Antibody edits at the surface of a mannose-specific lectin

The target was a mannose-specific lectin from Amaryllidoideae: DNILYSGETLSPGEFLNNGRYVFIMQEDCNLVLYDVDKPIWATNTGGLDRRCHLSMQSDGNLVVYSPRNNPIWASNTGGENGNYVCVLQKDRNVVIYGTARWATGTNIH

The starting binder was an antibody Fv: VH: QVQLVQSGAEVKKPGSSVKVSCKASGYSFLFYEINWVRQAPGQGLEWMGEILFVEGNAYYNEKFKAKATITADKSTSTAYMELSSLRSEDTAVYYCARLSLSSKSGMDYWGQGTTVTVSS VL: DIQMTQSPSSLSASVGDRVTITCRASQDILSYLNWYQQKPGKAPKLLIYYADNLQSGVPSRFSGSGSGTDFTFTISSLQPEDIATYFCQQDISNPLTFGGGTKVEIK

Predicted complex (target, then binder):
């Protein structure tokens, strides 16, 4: 999977992937984007807490939390409550999108 | 088959240094780290530090930060720990062990241990 | 640092006995606790991870339980080959820390 939906979490060790790219919430609490085995981007938050989780929040903020729910890192993109997605794209970018353009309106409960 | 093979026993004089190696094989090193753990004679286990094989980052237990330097050579799949300014208190068995960055497993594979004896 | 207090430090039991070892963490570690067995002259061997998960190839007489700060390791029916020292270890934060160990002997 390459999408983390708002309200969803990457648990420790979980990841998004797209082809050769992996965006992983590592067990050492570093959030890292890999191109195969080359680290391209990271939060550099490893080495103290372990077992962090990554939350795509309904306020649009992407946050790494410690196991005790202390914020370790944030995208600092919090704002209005809504539906957001964090997408690992084919161009290797990781992007948060929030604006719907069209819907069938067929959602269920 | 996962293996961690360590260098042989060392007898050293006080004030000298020693470099212990840990050669890893049989698994993809992506999303794994190597940990160093010491055990003094008749004593328990102490975590000394870790190295992230692919990333190359090393993190230390503050207690051993001035004593140990942890490095890795990715091309030979070998982690190293150098102990400096050796004293008799550094006499111990030193283990390497792997730990996953992608699962909540424990240290599932250990090296055989390297005995370092510091005596005059 | 998170201190791991293990008890008892040693015990003797008969073959077939139920053996229980406890481990207390100085802080809440959720379920991030592992148990290792170490026989004389050998490296530690992982038995239990994440409090209650049995490592592949480990006999089912070994089990773990607990969460938060209080953890228990059990050998349901002690066997002669279980003579060893057992260690708990937390991996929720650095530095990783071990309990002091429990030496298990046969009467």
């Amino acid at each position: 999977d390459n999408i983390l939906y708002s309200g969803e979490t990457l648990s420790p060790g979980e990841f998004l992937n797209n082809g050769r790219y992996v965006f992983i919430m590592q067990e050492d609490c570093n959030l890292v984007l890999y191109d195969v085995d080359k680290p391209i981007w990271a939060t550099n938050t490893g080495g103290l807490d372990r077992r962090c989780h990554l939350s795509m929040q309904s306020d649009g903020n992407l946050v790494v939390y410690s196991p005790r729910n202390n914020p370790i890192w944030a995208s600092n993109t919090g704002g209005e409550n809504g539906n957001y997605v964090c997408v690992l794209q084919k161009d290797r970018n990781v992007v948060i999108y929030g604006t719907a353009r069209w819907a069938t309106g067929t959602n269920i409960h | 088959q996962v293996q961690l093979v360590q260098s042989g026993a060392e007898v050293k004089k006080p004030g000298s240094s020693v470099k212990v190696s840990c050669k890893a094989s049989g698994y993809s090193f992506l999303f794994y780290e190597i940990n160093w753990v010491r055990q003094a004679p008749g004593q328990g286990l102490e975590w000394m530090g870790e190295i992230l094989f692919v990333e190359g980052n090393a993190y230390y237990n503050e207690k051993f930060k001035a004593k140990a330097t942890i490095t890795a050579d990715k091309s030979t799949s070998t982690a190293y720990m150098e102990l400096s300014s050796l004293r008799s208190e550094d006499t111990a068995v030193y283990y390497c062990a792997r730990l996953s960055l992608s699962s909540k497993s424990g240290m599932d594979y250990w090296g055989q241990g390297t005995t370092v004896t510091v005596s005059s | 640092d998170i201190q791991m207090t293990q008890s008892p430090s040693s015990l003797s039991a008969s073959v077939g006995d139920r053996v229980t070892i406890t481990c207390r963490a100085s802080q809440d570690i959720l379920s991030y606790l592992n148990w290792y067995q170490q026989k004389p002259g050998k490296a530690p061997k992982l038995l239990i991870y994440y409090a209650d998960n049995l490592q592949s190839g480990v006999p089912s007489r070994f089990s773990g339980s607990g969460s938060g700060t209080d953890f228990t390791f059990t050998i349901s029916s002690l066997q002669p080959e279980d003579i060893a020292t057992y260690f708990c270890q937390q991996d929720i934060s650095n530095p990783l820390t071990f309990g002091g160990g429990t030496k298990v002997e046969i009467k």

All structures and binding effects were computed, and none was measured. H: and L: mark the heavy and light chains, each numbered sequentially, while unprefixed residues belong to the lectin. Each candidate was made from, and compared with, the best design so far, called the reference.

The site combined a strand surface bearing Ile24, Gln26 and Tyr34 with loops carrying acidic Glu27, Asp28 and Asp37 and basic Arg50, Arg51 and Arg68. Initially, the heavy chain covered the strands, the light chain reached Pro67 and Arg68, and both engaged Arg50 and Arg51.

The first candidate was H:F31Y + H:S103R + L:S93T + L:N94D. H:Phe31 had rested on Ile24 and Tyr34, H:Ser103 had made a backbone hydrogen bond to Arg51, and L:Ser93 had grazed Leu48 through Arg50. L:Asn94 had hydrogen-bonded to Gly47, Leu48 and Arg50. The modelled interface deteriorated sharply. No reliable binding arrangement emerged, so the loss could not be traced to any one edit.

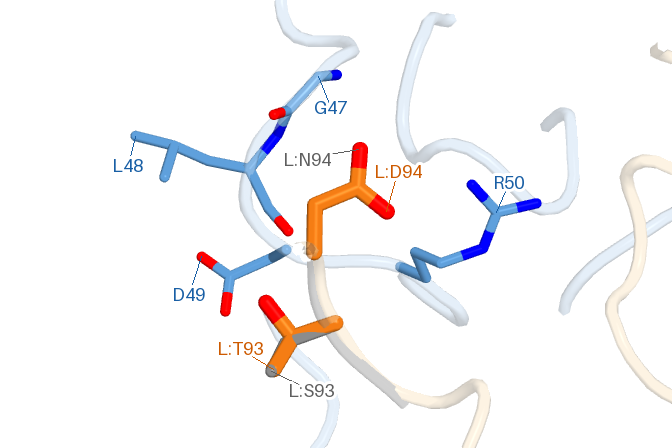
L:N94D + L:S93T laid onto the earlier pose beside Gly47, Leu48, Asp49 and Arg50, with old side chains gray, new ones orange and target residues blue. In every panel, a dashed line is a polar contact in that particular model; the text goes by what most predictions agree on, which may be fewer bonds.

H:S28D replaced a serine in the first heavy-chain loop that had no stable contact with the lectin. This edit was expected to reduce affinity greatly. The aspartate made no stable contact either, leaving the result unexplained.

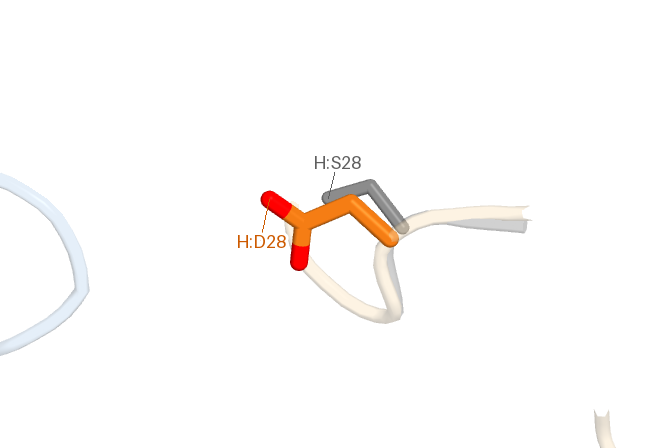
H:S28D, with no target residue near enough to draw.

H:S103H changed the serine whose backbone bonded to Arg51. Predicted affinity stayed about level, and the reference was retained. The histidine made a backbone hydrogen bond to Glu27 instead, possibly an even exchange.

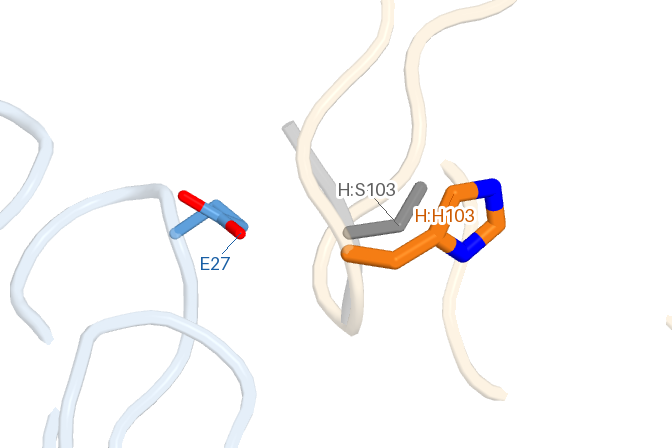
H:S103H beside Glu27.

Next came H:Y59F + H:S102Q + L:Y32P + L:D91V. H:Tyr59 had lain against Gly46 and Gly47, and H:Ser102 had brushed Gly13, Ile24 and Glu27. Arg51 had contacted L:Tyr32 and formed a salt bridge and hydrogen bond with L:Asp91. Overall, the modelled interface held steady, and the edits were not kept. Phenylalanine and proline preserved their predecessors' packing, while glutamine remained peripheral. Arg51 lost its bonds to L:Asp91 and H:Ser103 but gained one from L:Tyr50. That bond, with added packing at Tyr34 and Pro67, may have compensated.

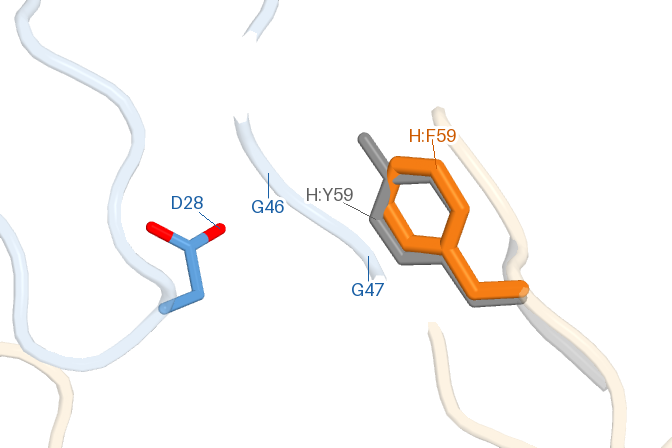
H:Y59F with Asp28, Gly46 and Gly47.

L:N94L altered only the asparagine bonded to Gly47, Leu48 and Arg50. A large reduction in affinity was predicted. Leucine leaned on Arg50 without those hydrogen bonds, and the backbone bond between L:Ile92 and Arg50 also disappeared. A neutral amide, able to donate and accept hydrogen bonds, probably suited this loop, consistent with the earlier candidate carrying aspartate here.

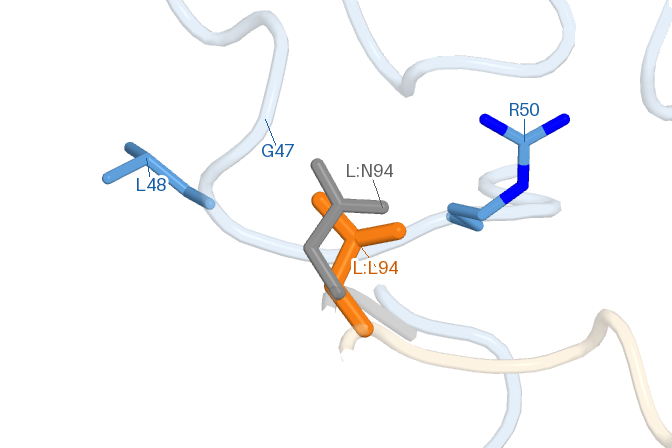
L:N94L against Gly47, Leu48 and Arg50.

In H:E55N + H:L101R, the outgoing glutamate had hydrogen-bonded to Tyr34 while sitting near Asp28. The leucine had contacted Gln26 and Asp28 and shared a backbone bond with Glu27. The modelled interface improved, and this candidate became the reference. H:Asn55 kept the Tyr34 bond, and the binder shifted, with H:Arg101 lying on Gly13 and Phe15. Packing was gained at Gln26 and Glu27, although H:Glu33 lost its salt bridge to Arg50. Relief of charge repulsion near Asp28 and the arginine's longer reach were both plausible contributors, but neither edit was isolated.

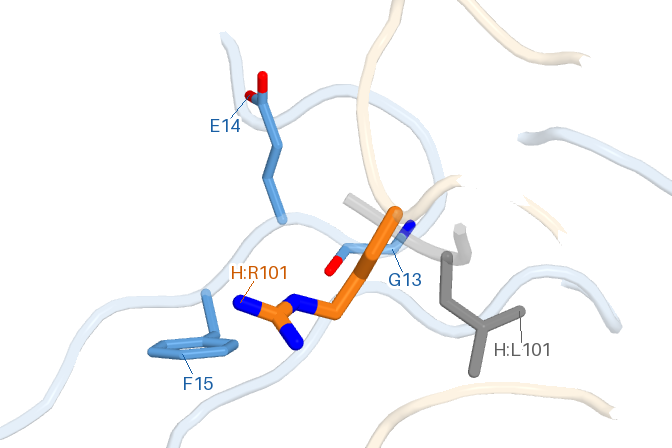
H:L101R near Gly13, Glu14 and Phe15, with the old binder laid onto the new pose.

H:R101G + H:S102T replaced that arginine on Gly13 and Phe15, along with the serine whose backbone now bonded to Arg51. Together they were expected to reduce affinity. Glycine only skimmed Pro12 through Glu14, and threonine had no lasting contact. Lost packing, the lost hydrogen bond or both could have been responsible.

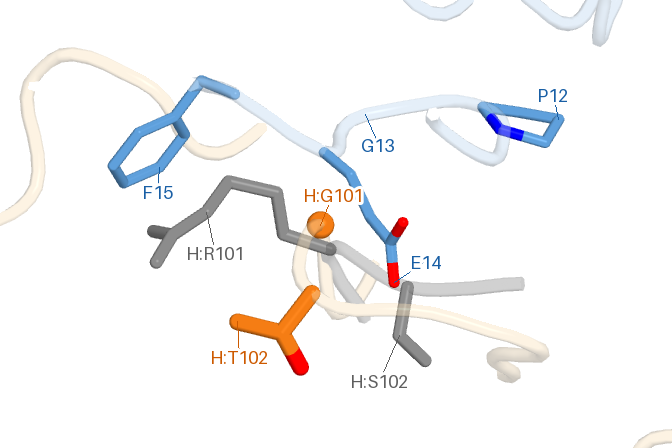
H:R101G + H:S102T beside Pro12, Gly13, Glu14 and Phe15.

H:S102G changed the same Arg51-bonded serine on its own. The edit was expected to enhance affinity and was carried forward. Glycine retained the Arg51 bond and added a bond between its backbone and that of Pro12, while L:Ile92 gained contact with Arg68. Removing the side chain probably let the loop bend or approach the lectin more closely.

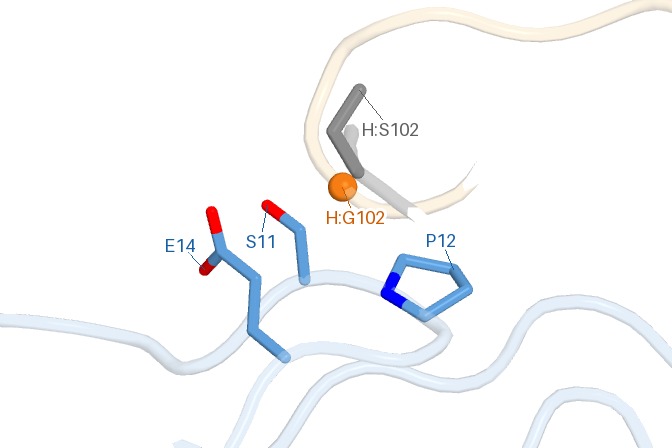
H:S102G with Ser11, Pro12 and Glu14.

Further along this loop, H:S105G replaced a serine at the fringe of Arg51. The modelled interface was neither better nor worse, so the reference stood. Glycine remained equally marginal, and new packing between H:Arg101 and Glu14 brought no evident benefit. The serine side chain seemed dispensable.

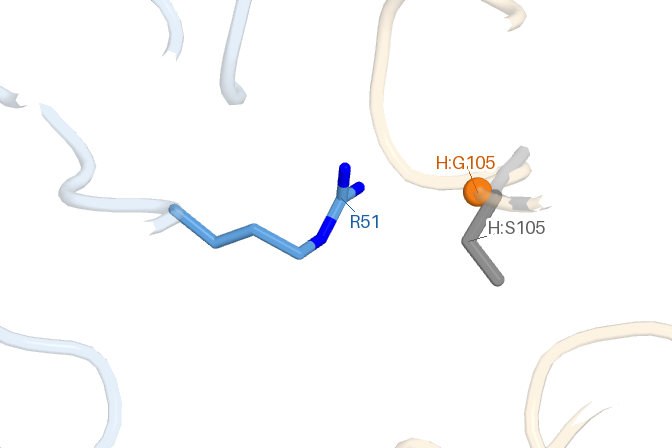
H:S105G near Arg51.

The following candidate was H:N55G + H:S105F + L:D28E + L:Y32F. H:Asn55 had bonded to Tyr34, H:Ser105 had grazed Arg51, the L:Asp28 backbone had bonded to Arg68, and L:Tyr32 had touched Arg51 and Pro67. Here the modelled interface deteriorated. The Arg68 bond survived and H:Phe105 settled against Arg51, but L:Phe32 kept only Pro67. The Tyr34 hydrogen bond and the salt bridge between H:Glu50 and Arg50 vanished, and these polar losses may have outweighed the new packing.

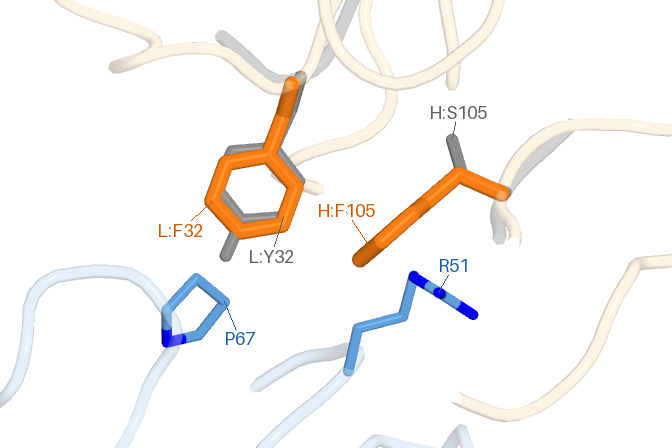
L:Y32F + H:S105F around Arg51 and Pro67.

H:N55M exchanged only the asparagine bonded to Tyr34. Methionine was expected to reduce affinity. It spread across Val32, Tyr34 and Pro39, and contacts appeared elsewhere at Asp28 and Asp37, but the Tyr34 hydrogen bond was gone. As with glycine, this suggested that a polar partner for Tyr34 mattered, and extra hydrophobic surface did not appear to replace it.

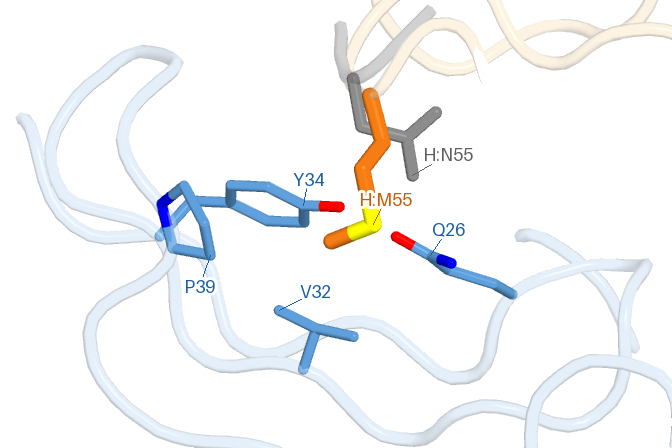
H:N55M among Gln26, Val32, Tyr34 and Pro39.

H:Y32R + H:S105G + H:G106A + L:Q55E involved residues without stable lectin contacts, apart from the faint touch of H:Ser105 on Arg51. The modelled interface improved, and all four edits entered the reference. The new residues were just as detached, while H:Arg101 gained packing with Glu14 and H:Glu33 lost it with Glu27. These contacts did not explain the gain, since H:S105G alone had produced the Glu14 contact without benefit. An indirect effect on loop shape or charge was possible.

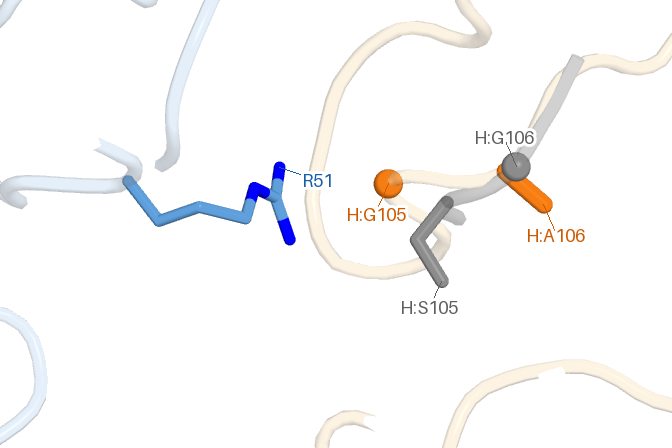
H:S105G + H:G106A near Arg51.

H:G102V put a branched side chain on the residue whose backbone bonded to Pro12 and Arg51. The result was a deterioration of the modelled interface. Valine made no persistent contact, Arg51 bonded to the H:Lys104 backbone instead, and H:Glu33 came close to the similarly charged Glu27. Valine probably could not adopt the close fit available to glycine.

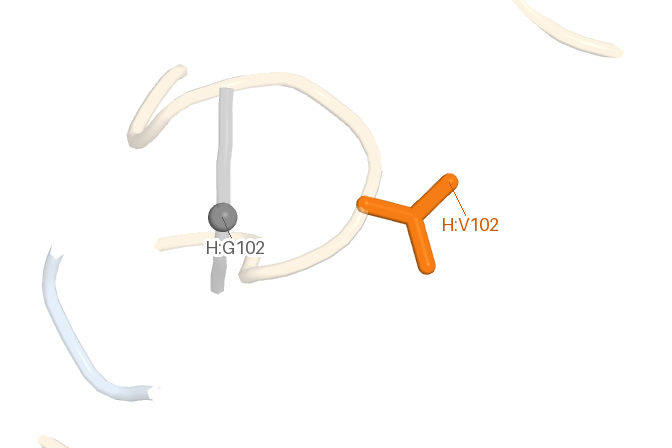
H:G102V, with the old binder laid onto the new pose and no target residue near enough to draw.

In L:Y32E + L:D91W, the original tyrosine had packed against Arg51 and Pro67, and the aspartate's backbone had by now bonded to Arg50. The pair was expected to reduce affinity. Glutamate formed a salt bridge with Arg51, and tryptophan lay against that arginine while preserving the Arg50 bond. However, the tyrosine's packing was lost, as was that of L:Ile92 on Arg68. Covering Pro67 and Arg68 may have been worth more than an added charge pair.

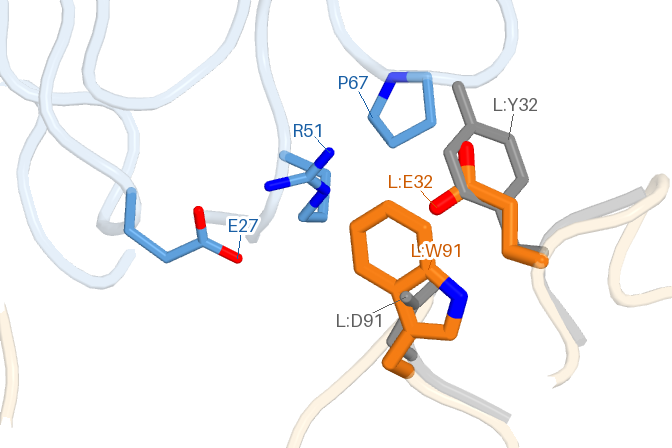
L:D91W + L:Y32E with Glu27, Arg51 and Pro67.

Another candidate combined H:R101A + H:G102S + L:E55A + L:I92A. H:Arg101 had hydrogen-bonded to the Gly13 backbone and rested on Gly13 and Glu14, and H:Gly102 had bonded to Pro12 and Arg51. L:Ile92 had covered Pro67 and Arg68, whereas L:Glu55 had no stable contact. The modelled interface deteriorated severely. H:Ala101 kept only packing with Gly13, H:Ser102 disengaged, and L:Ala92 made only glancing contacts. Although H:Arg32 picked up a bond to Gly13, L:Asp91 lost its bond to Arg50 and H:Glu33 again approached Glu27. Weakened contacts on both chains probably accounted for the size of the loss.

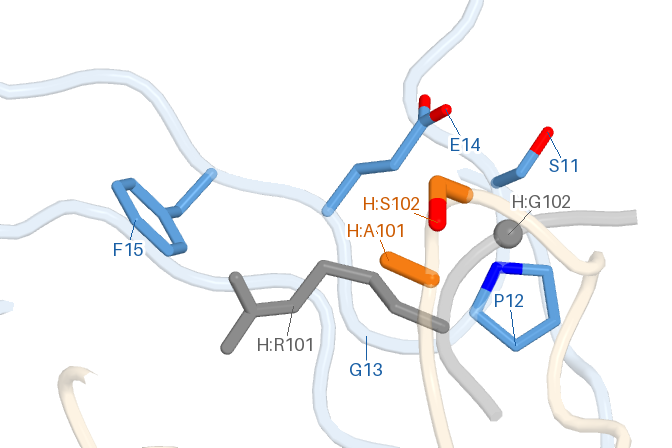
H:R101A + H:G102S beside Ser11, Pro12, Gly13, Glu14 and Phe15.

The best design overall carried H:Y32R + H:E55N + H:L101R + H:S102G + H:S105G + H:G106A + L:Q55E. Its modelled interface was confidently predicted and greatly improved over the start.

Its sequence was: VH: QVQLVQSGAEVKKPGSSVKVSCKASGYSFLFREINWVRQAPGQGLEWMGEILFVNGNAYYNEKFKAKATITADKSTSTAYMELSSLRSEDTAVYYCARLSRGSKGAMDYWGQGTTVTVSS VL: DIQMTQSPSSLSASVGDRVTITCRASQDILSYLNWYQQKPGKAPKLLIYYADNLESGVPSRFSGSGSGTDFTFTISSLQPEDIATYFCQQDISNPLTFGGGTKVEIK

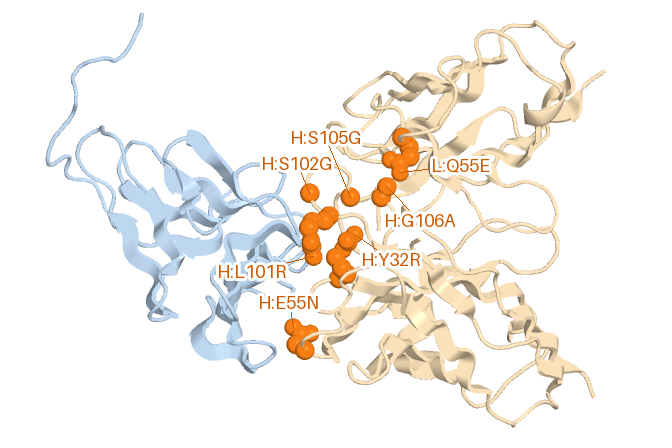
The whole final complex, with the lectin pale blue, the binder pale orange and side chains differing from the start as orange spheres.

On the heavy chain, the predictions favored a neutral hydrogen-bonding partner for Tyr34 at H:Asn55, a long side chain reaching Gly13 and Glu14 at H:Arg101, and no side chain at H:Gly102, whose backbone met Pro12 and Arg51. On the light chain, they favored the amide of L:Asn94 beside Arg50 and the bulk of L:Tyr32 and L:Ile92 around Pro67. Evidence for H:Arg101, L:Tyr32 and L:Ile92 came only from combined edits, and proline had stood in for the tyrosine in one of them. The final model also placed aromatic H:Phe31 on Val22, Ile24 and Tyr34, and paired H:Glu50 with Arg50 and H:Lys74 with Asp37, though these were never tested individually. The predictions argued against aspartate in place of H:Ser28, hydrophobic replacements for H:Asn55 or L:Asn94, and added bulk at H:Gly102. More tentatively, they favored keeping acidic side chains away from the lectin's Glu27 and Asp28.